Mutating a minibinder against a Dictyobacter HEAT repeat protein

The target is a HEAT repeat domain-containing protein from Dictyobacter, possibly a single domain of it: MDKYIQPTELRAQLHHDKSAIRLSAIQQLGKPGNTEAIAPLTLLLDDPEDTVRLHVVLALRQIGGPLIFDALVSALHNTLPPVRRAAIVALGKMDDPRNLAPLLKAVQDPDQRVRDSAVLTIGELGDQRALPVLEHLLSIHPQNDVQLNKEYLHYALKRIHQRQQR

The starting binder is an 80-residue miniprotein: MKESLISYVKEMLFYVRKYKDSDPRKAFNLVKRIIEENLNEEDYEDLYSFFKEMESFDPSKEGMDIIEDALELILEKLEA

Folding the sequences together gives this model.
Amino acid sequence: MDKYIQPTELRAQLHHDKSAIRLSAIQQLGKPGNTEAIAPLTLLLDDPEDTVRLHVVLALRQIGGPLIFDALVSALHNTLPPVRRAAIVALGKMDDPRNLAPLLKAVQDPDQRVRDSAVLTIGELGDQRALPVLEHLLSIHPQNDVQLNKEYLHYALKRIHQRQQR
Amino acid sequence: MKESLISYVKEMLFYVRKYKDSDPRKAFNLVKRIIEENLNEEDYEDLYSFFKEMESFDPSKEGMDIIEDALELILEKLEA
Repeated sequence: MDKYIQPTELRAQLHHDKSAIRLSAIQQLGKPGNTEAIAPLTLLLDDPEDTVRLHVVLALRQIGGPLIFDALVSALHNTLPPVRRAAIVALGKMDDPRNLAPLLKAVQDPDQRVRDSAVLTIGELGDQRALPVLEHLLSIHPQNDVQLNKEYLHYALKRIHQRQQR
Repeated sequence: MKESLISYVKEMLFYVRKYKDSDPRKAFNLVKRIIEENLNEEDYEDLYSFFKEMESFDPSKEGMDIIEDALELILEKLEA
């Protein structure tokens, strides 16, 4: 009898010594609706290989659904800016009202690309509770060196106002 | 071997940086062409696996930002 690779066997492969095998397992577990994989995948956000960590976030995005929210918030605390940025983008695709609070914290991230992604994502969410934060950021003098793209701030403000008119 | 992969990653980064804001689908297609024409899945599994996953998404500025981040991580590893 030919044996199909079971999810438990793929979960064991997440702990393999070779990163290529861990990456292959992550990709195979990252299927739409595979919510049982969320917890084991989240453990690899601390993987020693940077590309493995990033791939975890992409797999979580592919699984989708409301159950990935806590895992994505965990990814927002990752030491790697690319992982935090990928988590922001994934949160923006979720259409989940819980997203605003963690995204607002990410506007103060030490990494400029993370901050820019947070601003753009907040604008796409259209939640007017973000307006005081975004308006404050636009008013800050450039010498405070919060390196925010003012074009992105204006875009985000415009998107929130457009959502109010719907 | 390693030098040619570095060269391909740098070329992909050039296209992503040049086009992600103005024409992210063009950036995606140029990256995809480099992979398909020059890379074997067996030789560059991490890179190929990553782009196969990204292929399932609509090419967008946000998607190209993530691809840029991945290419930069890969380049840092290769040049270390």

The site runs across several target helices. It has a hydrophobic stretch, including Leu54, Leu58, Pro82 and Val89, among polar groups such as Gln27, His55 and Gln62 and charged ones such as Glu49, Arg61, Arg85, Lys93 and Arg113. The binder meets it mainly with its third and fourth helices and the loop between them. Every structure and effect on binding here comes from a computational prediction, and none is measured.

The first design changes binder Ser56 to Gln and Glu72 to Thr. The serine hydrogen bonds to target Gln62, and the glutamate forms a salt bridge with target Arg113. The pair is predicted to weaken binding, and the complex cannot be placed reliably. Gln may be too long for the serine's bond and Thr has no charge, so either could be responsible.

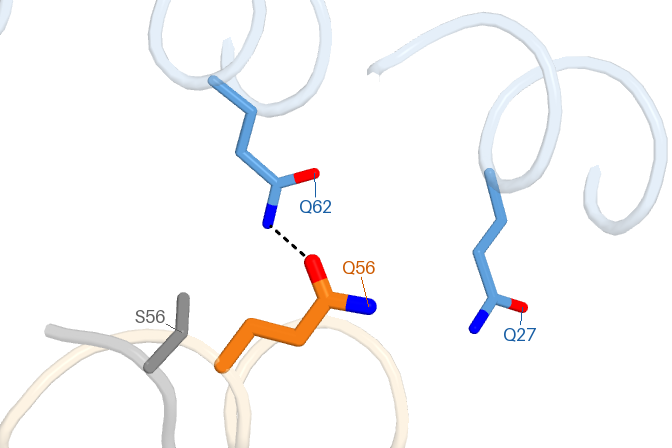
Ser56 to Gln near target Gln27 and Gln62, with the old side chain gray, the new one orange and target residues blue. Each close-up shows one of several predicted models, with close polar atoms joined by dashes; only those that persist from model to model count as bonds in the text.

Again from the starting binder, we take Phe50 to Tyr and Glu68 to Asp. The ring lies against target Leu54, His55 and Leu58, while the glutamate pairs with target Arg113. This design is less likely to bind, by the model, and has no dependable pose. A hydroxyl could be costly among leucines, though the shorter acid may also contribute.

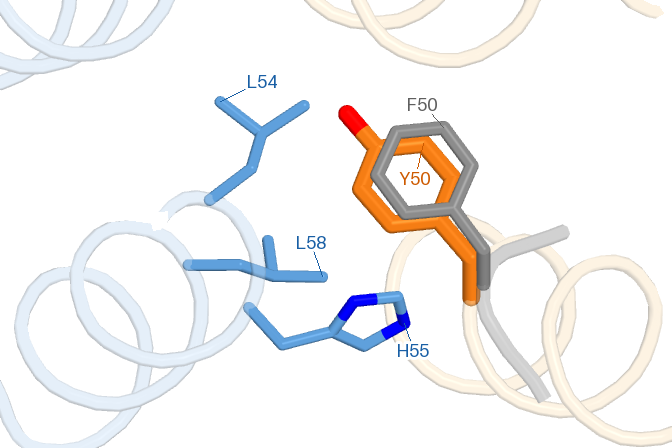
Phe50 to Tyr with target Leu54, His55 and Leu58.

Next comes Ser49 to Asn, at a binder position that just grazes target His55. The mutation is predicted to weaken binding. With no trustworthy pose to inspect, I can only suggest that the larger amide lacks room.

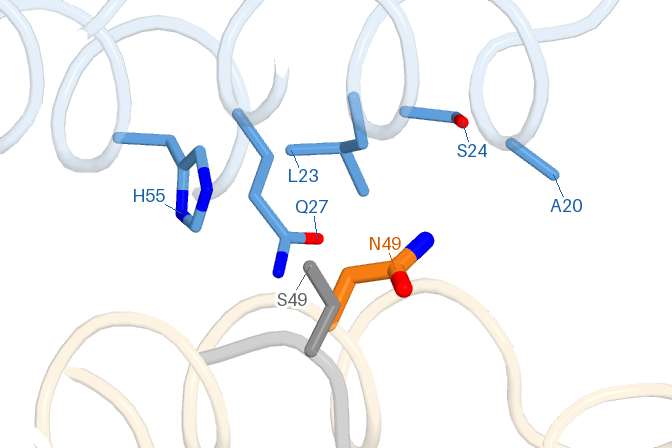
Ser49 to Asn among target Leu23, Gln27 and His55.

Binder Ile74 to Leu comes together with Lys77 to Glu. The isoleucine brushes target Thr51, and the lysine makes a salt bridge to target Glu49. By the model, binding becomes less likely, and the docking is uncertain. Setting an acid opposite Glu49 is a plausible cause, but the two mutations are not separated.

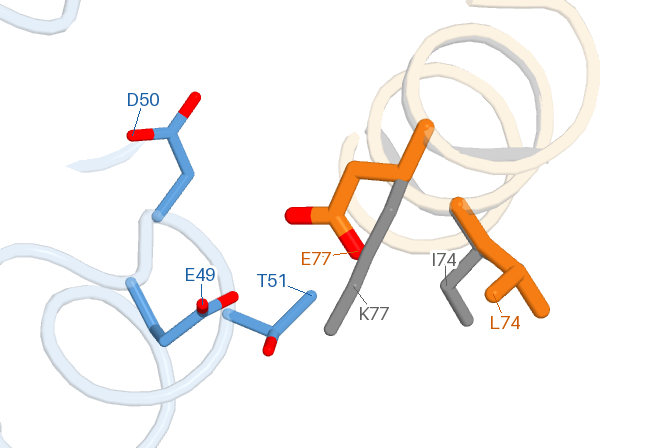
Ile74 to Leu and Lys77 to Glu, overlaid on the earlier pose, with target Glu49, Asp50 and Thr51.

Still on the starting sequence, we change Gly63 to Asp, in the binder's fourth helix, where the glycine makes no lasting contact with the target. This is predicted to strengthen binding greatly, and the design becomes the current lead. The aspartate forms a salt bridge with target Arg61. It probably helps by giving that positive charge a partner without sacrificing an existing side chain.

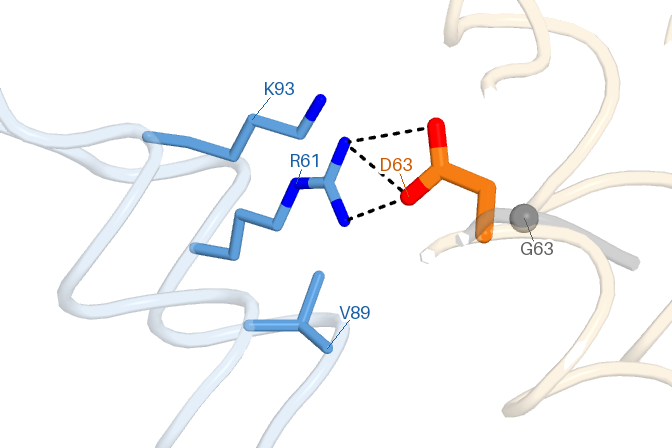
Gly63 to Asp with target Arg61, Val89 and Lys93.

On this background, binder Glu68 to Arg reverses a charge that pairs with target Arg113. Predicted binding is about the same, so the lead stays. The new arginine rests against Arg113, close to the like charges of both that residue and target Arg85. The original salt bridge appears dispensable, perhaps because the binder has other acids nearby.

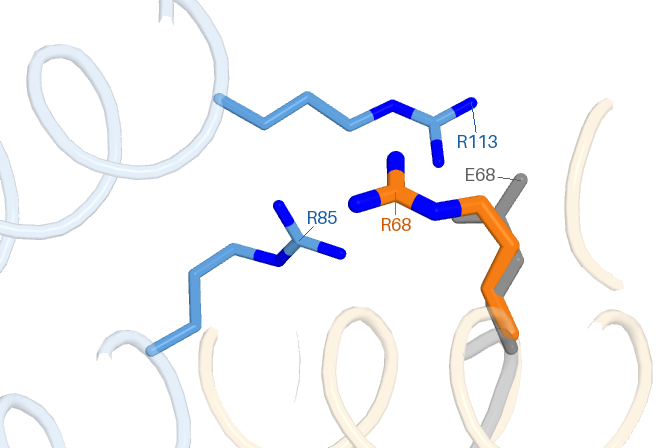
Glu68 to Arg beside target Arg85 and Arg113.

Two mutations in the binder's third helix follow, Phe50 to Asn and Glu53 to Asp. Both original residues contact target Leu58, and the ring also covers target Leu54 and His55. The design is far less likely to bind, by the model. Asn50 only skims target His55, Asp53 hardly reaches target Gln27, and binder Ser56 loses its bond to target Gln62. Uncovering the leucines is the likely cost, and both mutations take part in that.

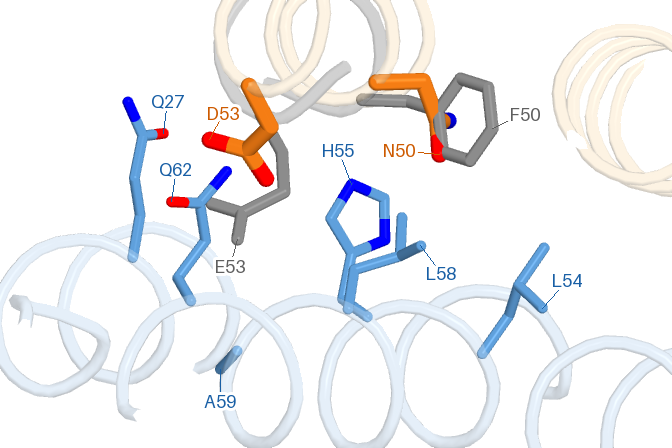
Phe50 to Asn and Glu53 to Asp with target Gln27, Leu54, His55 and Leu58.

Binder Glu62 leans on target Val89, near the like charge of target Glu124, and we now take Glu62 to Tyr. The change is predicted to weaken binding and is dropped. Yet the tyrosine touches target Val89, Leu120 and Glu124, and hydrogen bonds to the last. These contacts look favorable and do not explain the result.

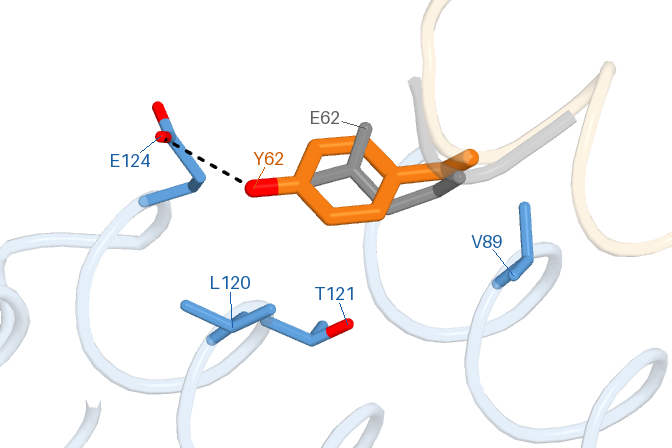
Glu62 to Tyr with target Val89, Leu120 and Glu124.

Another design combines binder Phe57 to Asn with Leu73 to Gln. The loop phenylalanine lies on target Leu58 and Arg61, and the leucine sits against target Asp50, Thr51 and Pro82. Together they are predicted to weaken binding sharply, leaving no credible pose. Polar amides presumably cannot replace this hydrophobic packing, though I cannot say which loss matters more.

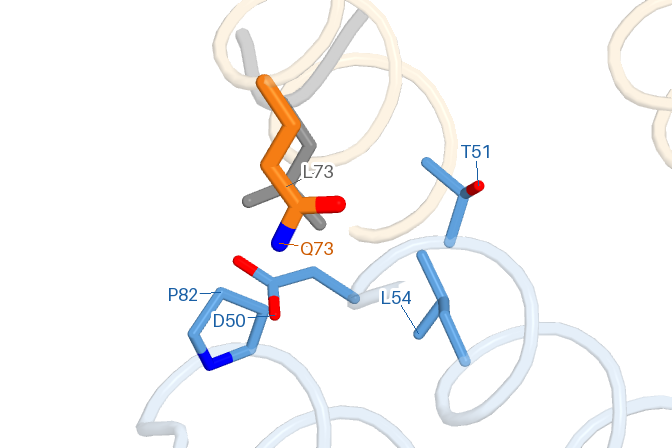
Leu73 to Gln, overlaid on the earlier pose, with target Asp50, Thr51, Leu54 and Pro82.

Glu45 to Asp shortens a binder loop residue that rests on target Ala20. The model sees little change in binding. Aspartate keeps both the charge and the contact, so length seems unimportant here.

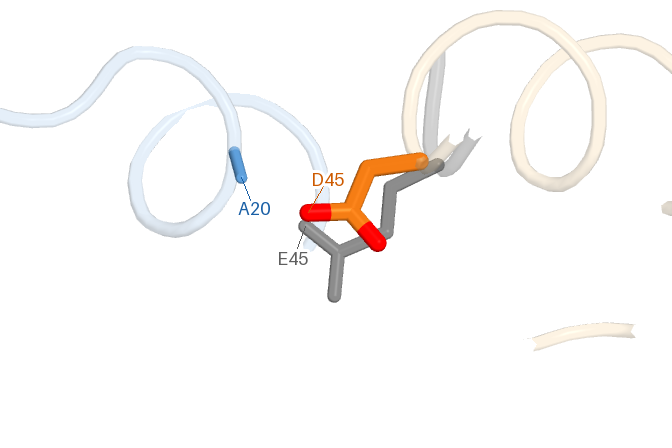
Glu45 to Asp beside target Ala20.

Lys52 to Val alters a residue in the binder's third helix with no persistent target contact. Binding is about as likely as for the current lead, by the model. The valine just reaches target Gln27, and binder Ser49 settles against target His55, apparently too little to matter.

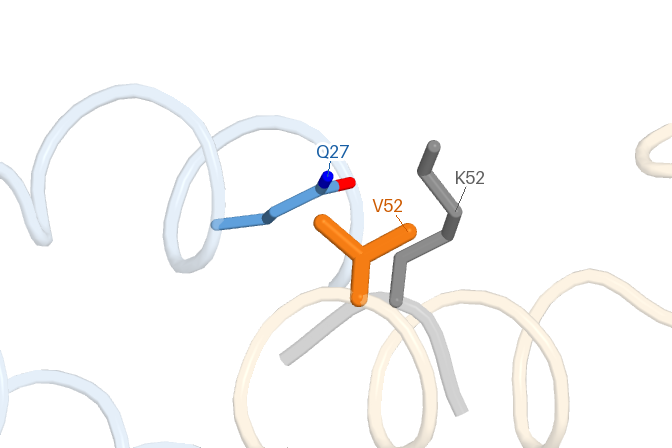
Lys52 to Val near target Gln27.

With binder Glu62 to Gly, we remove the side chain that lies on target Val89 near Glu124. Predicted binding is essentially unchanged. Glycine keeps only a faint contact with Val89. Lost packing may offset relief from repulsion, or the glutamate may simply contribute little.

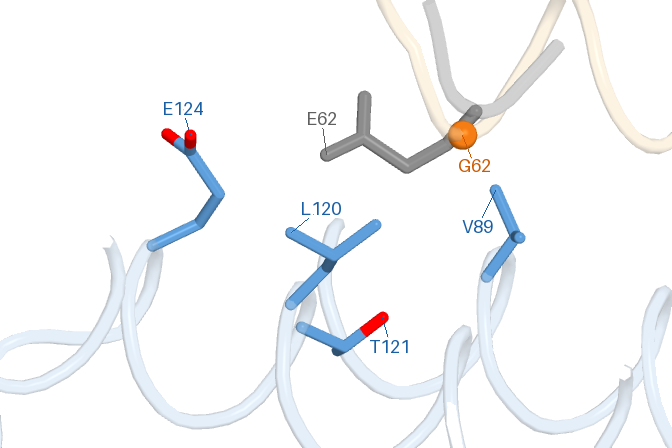
Glu62 to Gly with target Val89, Leu120 and Glu124.

Glu41 to Asp falls in a binder loop, at a residue with no regular target partner. The model finds binding about equally likely, and the lead is unchanged. The aspartate has no partner either, as one might expect away from the interface.

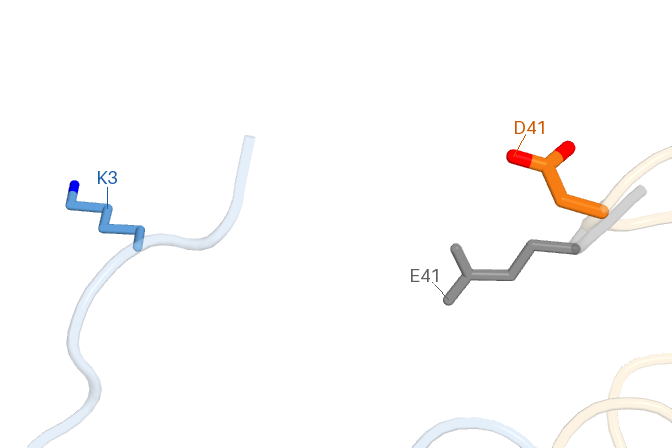
Glu41 to Asp with target Lys3.

In the loop before the binder's fourth helix, we change Phe57 to Met and Ser60 to Thr. The ring contacts target Leu58 and Arg61, and the serine hydrogen bonds to target Lys93. This pair is predicted to strengthen binding, and it joins Asp63 in the current lead. Met57 keeps the Leu58 contact, while Thr60 only brushes Lys93. Elsewhere, binder Ser49 now lies against target Leu23 and hydrogen bonds to target Gln27, as binder Glu45 and Asp46 give up contacts. A flexible hydrophobic side chain may let the third helix seat differently, but neither mutation can be credited alone.

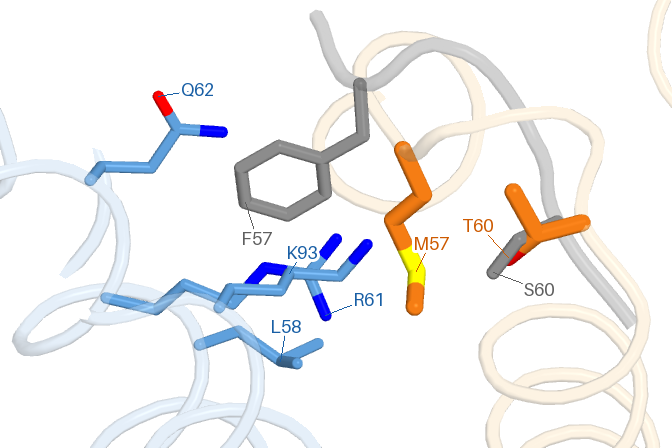
Phe57 to Met and Ser60 to Thr with target Leu58, Arg61, Gln62 and Lys93.

From this lead we try Lys52 to Asn, where the binder's lysine now grazes target Gln27. The design is much less likely to bind, by the model. Asparagine grazes Gln27 too, but binder Ser49 loses its packing on target Leu23 and Gln27, and binder Glu53 its bond to target Gln62. Since valine was tolerated on the previous lead, the lost charge is a poor explanation. Asparagine, which favors helices only weakly, may instead unsettle this one.

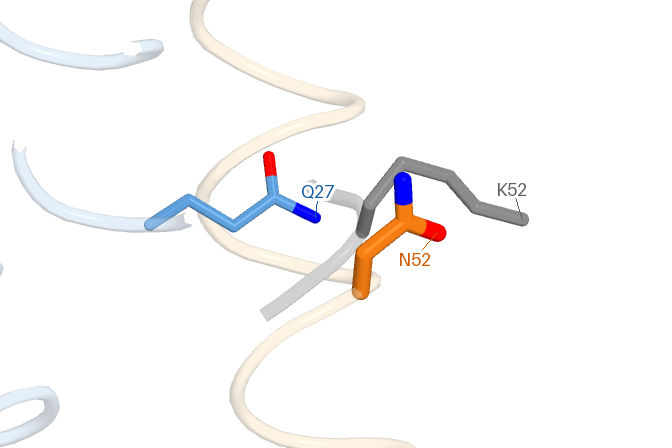
Lys52 to Asn beside target Gln27.

Binder Ser56 to Met replaces the hydroxyl that bonds to target Gln62. It is predicted to weaken binding severely. The methionine finds no stable contact, and binder Ser49 also loses its hold on target Gln27. Together with the earlier design containing Gln56, this suggests that the position needs a short polar side chain.

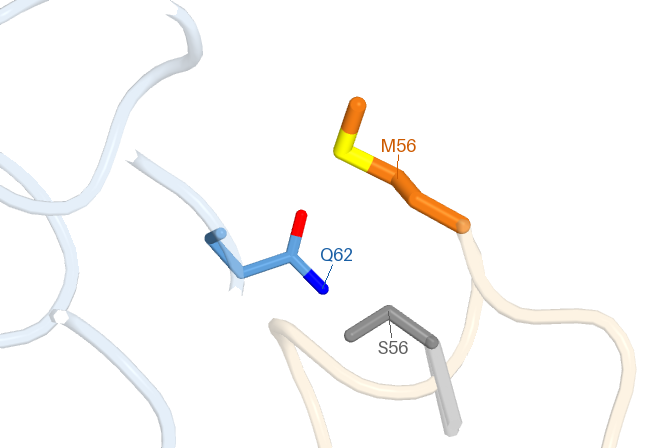
Ser56 to Met near target Gln62.

Binder Ile74 to Tyr enlarges a residue in light contact with target Thr51. The model makes this design less likely to bind, and it is set aside. Tyrosine lies on Thr51 and hydrogen bonds to target His55, but binder Phe50 leaves Thr51 and binder Ser49 leaves target Gln27. The ring seems to win its contacts at the expense of the third helix.

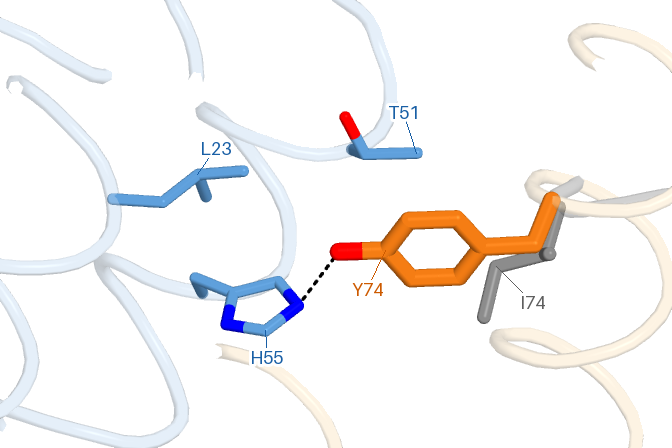
Ile74 to Tyr with target Leu23, Thr51 and His55.

Glu76 to Lys reverses a charge on the binder's fourth helix that has no consistent target contact. Predicted binding hardly moves, and the lead stays. The lysine makes no lasting contact either, so it probably faces solvent.

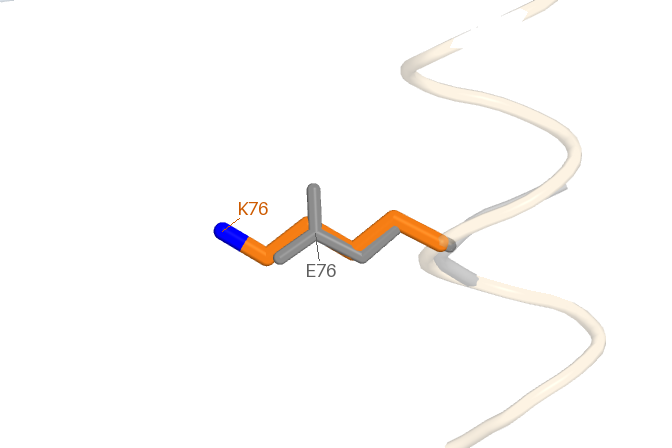
Glu76 to Lys, with no target residue near enough to draw.

The best design overall carries Phe57 to Met, Ser60 to Thr and Gly63 to Asp. By the model, it is far more likely to bind than the start, and its interface is confidently placed. Its sequence is: MKESLISYVKEMLFYVRKYKDSDPRKAFNLVKRIIEENLNEEDYEDLYSFFKEMESMDPTKEDMDIIEDALELILEKLEA

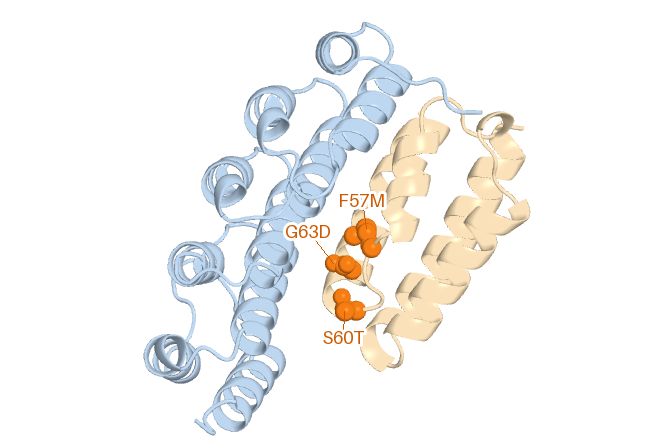
The whole final complex, with the target pale blue, the binder pale orange and the side chains that differ from the start as orange spheres.

Against this target, the predictions favor hydrophobic packing bordered by well-placed acids. Binder Phe50, Met57, Ile66 and Leu73 cover the stretch from target Leu54 and Leu58 to Pro82 and Val89. The clearest single gain is binder Asp63, which in the final complex joins binder Asp58 in pairing with target Arg61 and Lys93. Binder Asp65, Asp69 and Glu72 meet target Arg85 and Arg113, and binder Lys77 answers target Glu49, though these pairings are not tested individually. Small serines suit binder positions 49 and 56, facing target Gln27 and Gln62, with binder Glu53 also bonding to Gln62.

The predictions argue against enlarging those serines, putting Asn at binder position 52, or putting Tyr at 62 or 74, even though tyrosine adds contacts. Designs with polar replacements at binder positions 50, 57 and 73 also fare poorly, although always alongside another mutation. Binder positions 41, 45, 68 and 76 look more forgiving.